Engineer: The target is a DsrE family protein from Pseudomonadota, with this sequence: MLLITVSRPRSESVLRNLLGACRRKSCDVSVFFTGRGVQLLEDNEVLHALGDIKEAVACADSWKASYQFDCPVTSGSQTDHSRLIGEAQHVVSL

The starting antibody Fv is: VH: QVQLVQSGAEVKKPGSSVKVSCKASGYISSRFFISWVRQAPGQGLEWIGGILVGLDSTNYNAKFQGRVTITVDKSTTTAYMELSSLRSEDTAVYFCARELWSDDGDLDVVWGQGTTVTVSS VL: DIQMTQSPSSLSASVGDRVTITCKASQSIDDALAWYQQKPGKAPKFLIYAASSRASGVPDRFSGSGSGTDFTLTISSLQPEDFATYFCQQYKFIPTTFGQGTKLEIK

The predicted pose of the binder on its target:
Amino acid sequence: MLLITVSRPRSESVLRNLLGACRRKSCDVSVFFTGRGVQLLEDNEVLHALGDIKEAVACADSWKASYQFDCPVTSGSQTDHSRLIGEAQHVVSL
Amino acid sequence: QVQLVQSGAEVKKPGSSVKVSCKASGYISSRFFISWVRQAPGQGLEWIGGILVGLDSTNYNAKFQGRVTITVDKSTTTAYMELSSLRSEDTAVYFCARELWSDDGDLDVVWGQGTTVTVSS
Amino acid sequence: DIQMTQSPSSLSASVGDRVTITCKASQSIDDALAWYQQKPGKAPKFLIYAASSRASGVPDRFSGSGSGTDFTLTISSLQPEDFATYFCQQYKFIPTTFGQGTKLEIK
């Protein structure tokens, strides 16, 4: 399983390309959004690129720091991030 | 090609709720995004919200946040949109649409036939 | 929210004419633009995505172009079945938003 941790803004195209590559290779992938990385979830093309990946989680504190409306993916915490790191064979940071 | 068949016309009083169904022929894939869009008489199209089926991820237009709920029942291959606290301004034709991105990056969009909801005092 | 502005609001044309409809976004949406055709009492029909890619089954006379904020739908030789209302939609940002429509009428 590949974990993609997204902690910075402005990486929508890179994330979409990575997710596309993972889908073409049938690679299990999960994404954790934290910090200003939660801003990528405003991009509708990013949301569609998530598709049916294994898991997508956003840090609840990070989301609430930036937005008043409901988070479009599973709301979680650093406990979820630690679990995903423990399950991953590879971790990529964006 | 999937076909979407929506429930019949509804006449509602202000303050009530409406739940529109959208049944897909065959199946609802985890890769589908199901959108709901409305069109008031003589007006353009307005996106209400949608659901990414595989992640059970809902997104709503802020205009409807708190009044709308979008769900999917995969066992009956039916998506639902429920709008509460109805007002006369909610009188419109309500459409469901299925959006699917292929692995090759092609987009396909299929629309239901529409459901007329009339809200009258 | 991203405002989509179409021009013209309506036009009259004859079978065989070439027509052009424009759509302008209030900020850049890259190429995340779709075009739809809608006839009275019917659901919209999907025509174009990614500004220039034709949906399956859409005739070659329909073409799209543009990126950023300025987009164009062209119908190269109008057929009787093409008289309808045309909408653009941006799908880069939530909420996705539609132009107000362009009504294409027979002259």

Analyst: Every structure and every effect on binding described here is computed, not measured in an experiment.

Engineer: Numbering each chain sequentially, with H: and L: for the antibody's heavy and light chains and no prefix for the target, what does T to V at position H:58 do?

Analyst: The mutant ranks about level with the start, which we keep. H:T58 in CDR-H2 only grazes P72, and valine makes no lasting contact. A salt bridge appears between H:D103 and R23, without evident benefit.

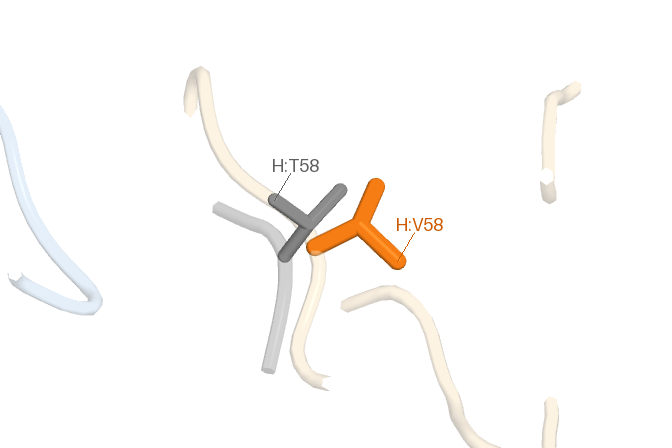
T to V at position H:58, with the old side chain gray and the new orange; target residues, otherwise blue, are too distant to appear. Here and below, any dashes link polar atoms that lie close in one sampled model; the text goes by what most predictions agree on, which may be fewer bonds.

Engineer: What about F to I at position H:33 together with S to A at position H:57?

Analyst: The pair scores below the start and is dropped. Isoleucine in CDR-H1 still packs against H48. In CDR-H2, alanine touches V73 but lacks the hydroxyl that hydrogen-bonds to the P72 backbone. That loss may matter, though the two effects cannot be separated.

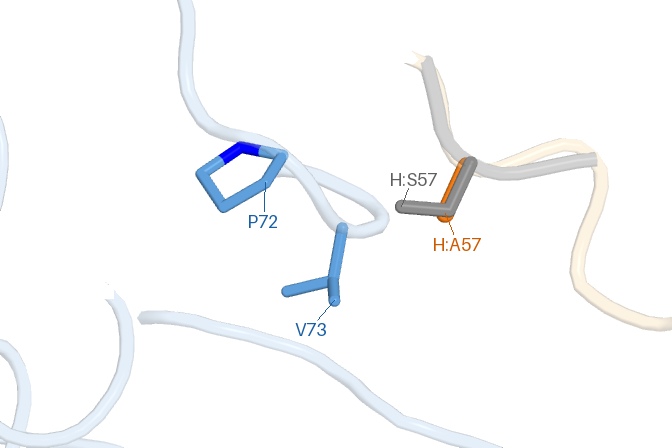
S to A at position H:57, beside target P72 and V73.

Engineer: And W to L at position H:101?

Analyst: This mutant ranks higher and becomes the best design so far. Tryptophan in CDR-H3 rests on H48, while the smaller leucine meets both E45 and H48. The interface seems to resettle: H:R31 hydrogen-bonds to the H48 backbone, H:L52 reaches L47, and H:D103 pairs with R23. These gains apparently outweigh losing the hydrogen bonds from H:S30 to D52 and H:E99 to H48, and the salt bridge from L:K92 to E45.

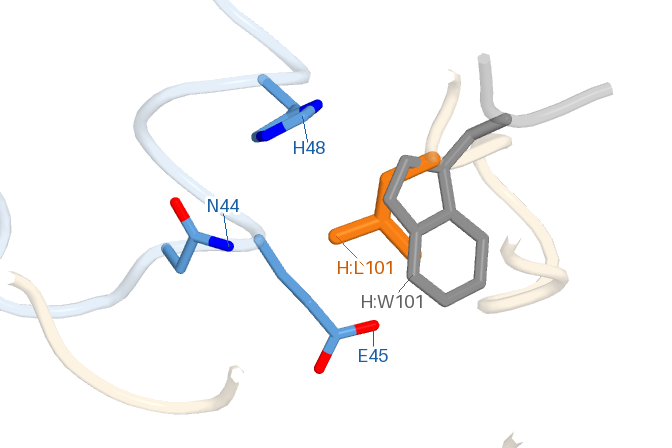
W to L at position H:101 near target N44, E45 and H48, with the old binder overlaid on the new pose.

Engineer: How does T to Y at position L:96 fare?

Analyst: It comes out behind in the prediction, so threonine stays. Threonine in CDR-L3 hardly reaches N44, whereas tyrosine packs against it and forms a hydrogen bond. However, L:I94 loses its packing with N44 and L47, suggesting that the bulky ring displaces a useful neighbor.

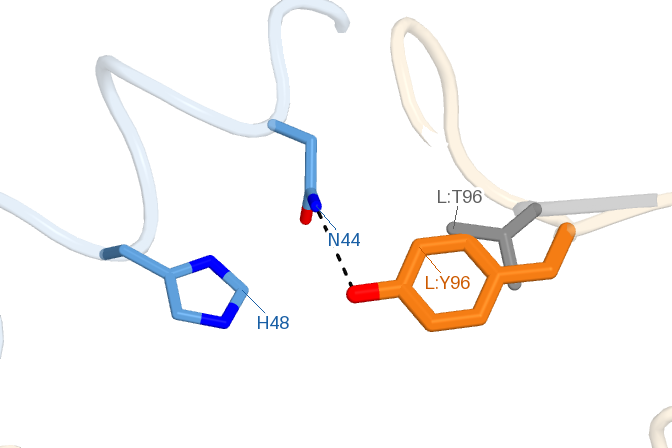
T to Y at position L:96, with target N44 and H48.

Engineer: Suppose we combine S to T at position H:30 with I to R at position L:94?

Analyst: The ranking is essentially unchanged, and neither is kept. Threonine turns serine's glancing contact with D52 into packing. Arginine retains the L47 contact, but trades isoleucine's E42 backbone bond and packing on E42 and N44 for hydrogen bonds to N44 and the L41 backbone. Gains and losses may cancel.

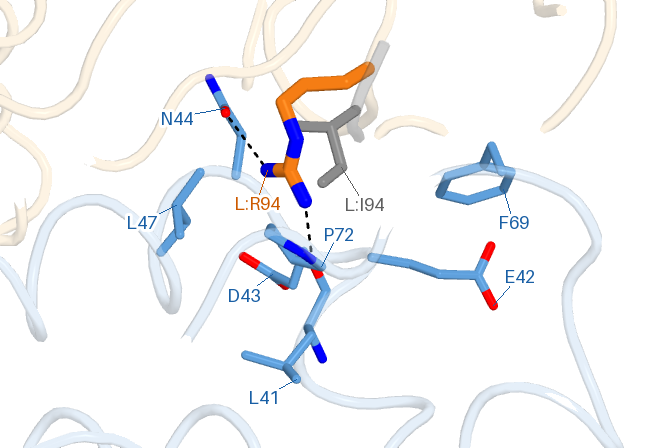
I to R at position L:94, among target residues including L41, E42, N44 and L47.

Engineer: What happens with R to T at position H:31?

Analyst: The mutant is expected to be a weaker binder, so arginine remains. Threonine in CDR-H1 preserves the D52 contact and removes a positive charge near R23, which might seem helpful. But the hydrogen bond to the H48 backbone disappears, as does that from H:S57 to P72, probably costing more than the repulsion does.

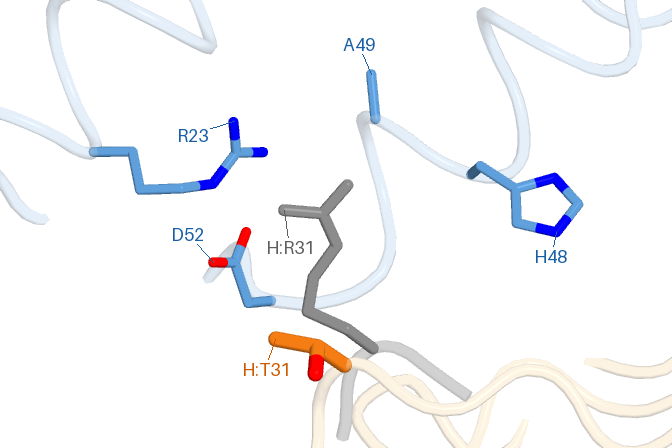
R to T at position H:31, near target R23, H48, A49 and D52.

Engineer: And P to H at position L:95?

Analyst: It scores above the best design so far and takes its place. Proline has no stable contact with the target, while histidine lays its ring against F69, plausibly extending the interface onto that loop. H:L101 also picks up N44, and L:I94 picks up L41.

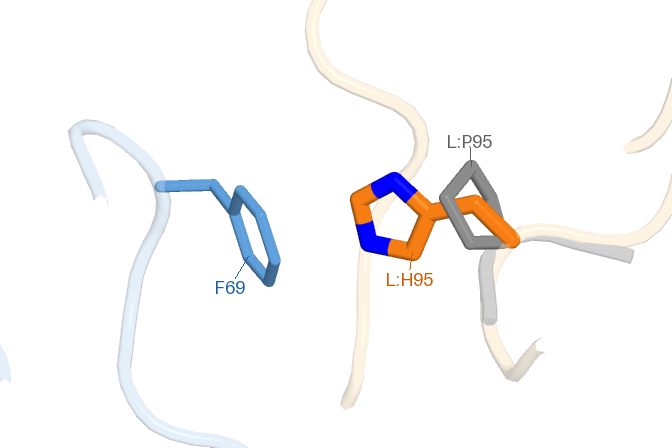
P to H at position L:95, beside target F69.

Engineer: From there, what does R to I at position H:31 give?

Analyst: It ranks far lower and is discarded. Isoleucine packs against G51 and D52 as arginine does, but its hydrocarbon side chain cannot hydrogen-bond to the H48 backbone. Threonine loses the same bond, which suggests it matters. The contacts do not clearly explain why this drop is larger.

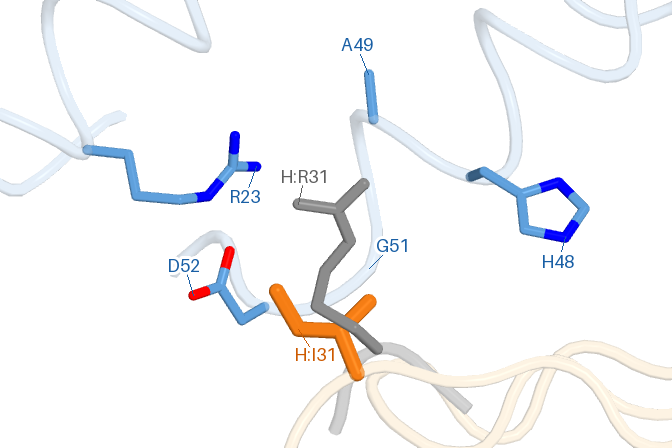
R to I at position H:31, with target R23, H48, G51 and D52.

Engineer: How about T to D at position H:58?

Analyst: The two are roughly tied, and threonine stays. Both only skim C71 and P72. As with valine, the position seems too peripheral for its chemistry to count.

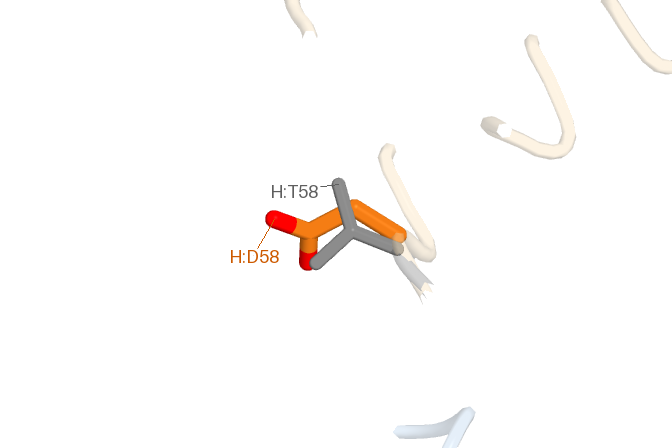
T to D at position H:58, with no target residue near enough to show.

Engineer: What about Y to L at position L:91?

Analyst: The prediction hardly moves, so we keep tyrosine. This CDR-L3 residue hydrogen-bonds to N44 through its backbone, and leucine does likewise, which probably makes the ring dispensable.

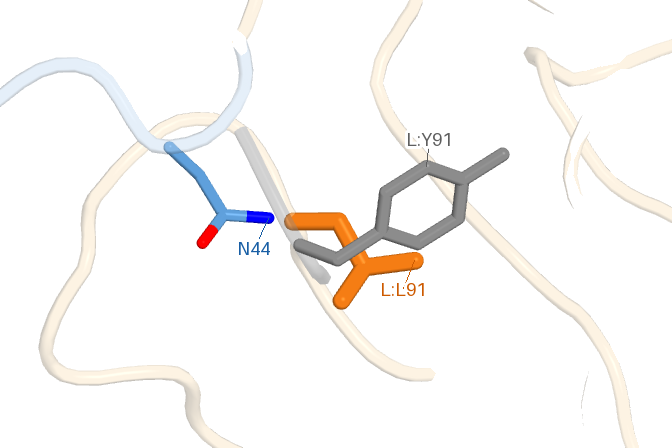
Y to L at position L:91, next to target N44.

Engineer: And H to F at position L:95?

Analyst: It scores on a par with histidine, which stays. Either ring packs against F69, so a flat contact surface appears more important than histidine's polar nitrogens.

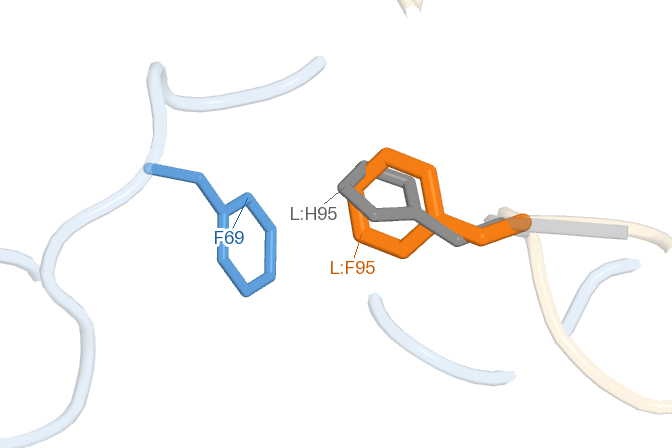
H to F at position L:95, alongside target F69.

Engineer: What does L to W at position H:101 do in this background?

Analyst: Restoring tryptophan ranks lower, and leucine is retained. The large ring touches E45 and H48 but loses N44, while H:R31 gives up its G51 contact and its bond to the H48 backbone. Both directions of this swap suggest that the smaller residue lets CDR-H1 settle against the helix.

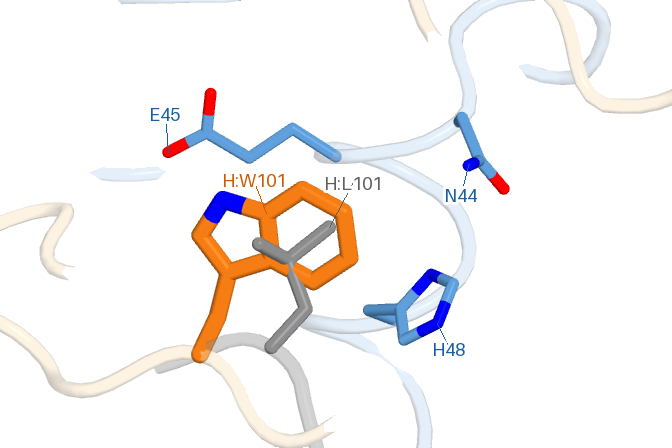
L to W at position H:101, with target N44, E45 and H48.

Engineer: How does F to V at position H:33 compare?

Analyst: It comes out about even and is not adopted. Valine packs against H48 as phenylalanine does, and the H:L101 backbone gains a hydrogen bond to H48. An aromatic ring seems unnecessary here.

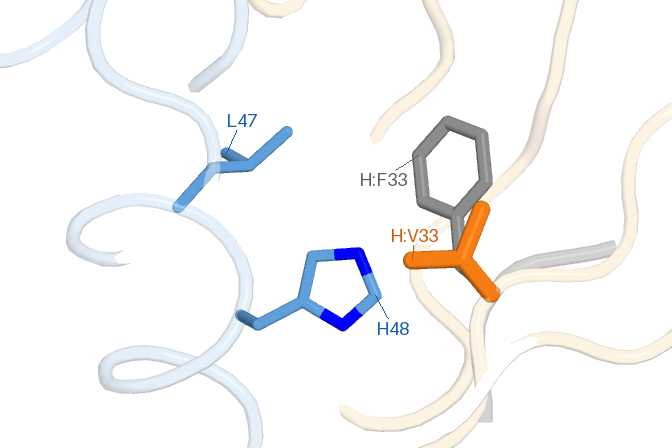
F to V at position H:33, near target L47 and H48.

Engineer: What about F to E at position L:93?

Analyst: Weaker binding is predicted, so phenylalanine stays. It only brushes E42 and N44, whereas glutamate brings a negative charge close to E42. Repulsion from this acidic stretch is the likely cause.

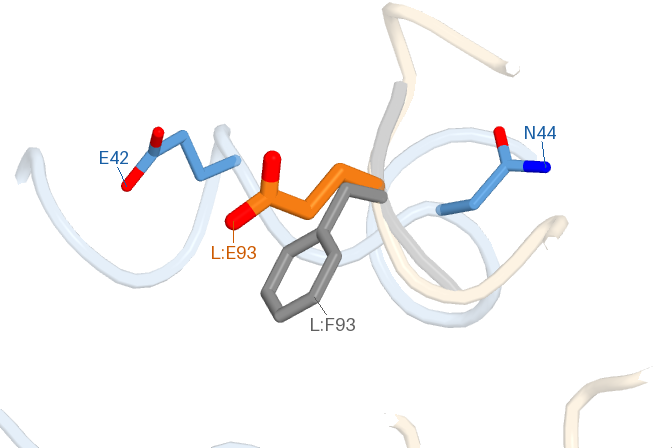
F to E at position L:93, beside target E42 and N44.

Engineer: And F to A at position H:32 with F to I at position H:33?

Analyst: This mutant comes out ahead in the prediction, and both replacements are kept. Neither residue at H:32 holds a target contact, but H:I33 reaches L47 as well as H48. H:R31 adds packing against R23 and a hydrogen bond from its own backbone to H48. Removing two rings may let the loop fit more closely, though neither replacement can be credited alone; H:I33 also appears in the earlier pair that ranks lower.

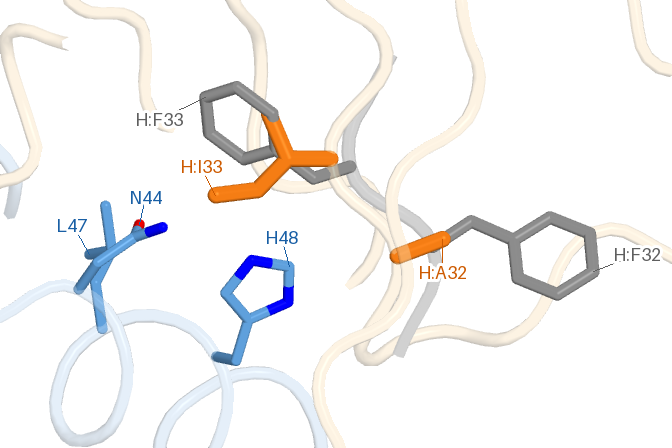
F to A at position H:32 and F to I at position H:33, with target N44, L47 and H48.

Engineer: Which design is best overall?

Analyst: The one carrying H:A32, H:I33, H:L101 and L:H95. It ranks far above the start, and its interface is predicted with confidence: VH: QVQLVQSGAEVKKPGSSVKVSCKASGYISSRAIISWVRQAPGQGLEWIGGILVGLDSTNYNAKFQGRVTITVDKSTTTAYMELSSLRSEDTAVYFCARELLSDDGDLDVVWGQGTTVTVSS VL: DIQMTQSPSSLSASVGDRVTITCKASQSIDDALAWYQQKPGKAPKFLIYAASSRASGVPDRFSGSGSGTDFTLTISSLQPEDFATYFCQQYKFIHTTFGQGTKLEIK

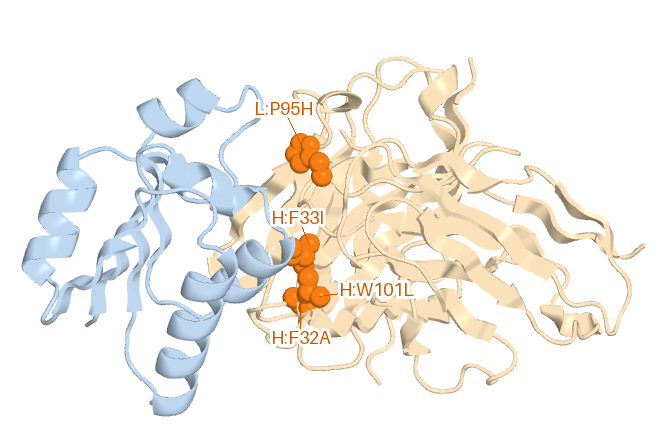
The final complex, with the target pale blue, the binder pale orange and side chains that differ from the start as orange spheres.

Engineer: So what does this target want from a binder?

Analyst: The predictions favor a close fit along the helix from N44 to G51. That means arginine at H:31 to bond with the H48 backbone, leucine at H:101, and a hydrophobic residue at H:33, best as isoleucine paired with alanine at H:32. Beside the helix, they favor a ring at L:95, histidine or phenylalanine, against F69.

The modelled interface also rests on backbone hydrogen bonds from L:Y91 and L:K92 to N44, and on packing by L:I94. H:L52 and H:L55 add hydrophobic contacts, while H:D103 and L:K92 form salt bridges with R23 and D43 respectively, though no mutant tests these four.

The predictions disfavor threonine or isoleucine at H:31, bulky rings at H:101 or L:96, and a negative charge at L:93 beside E42.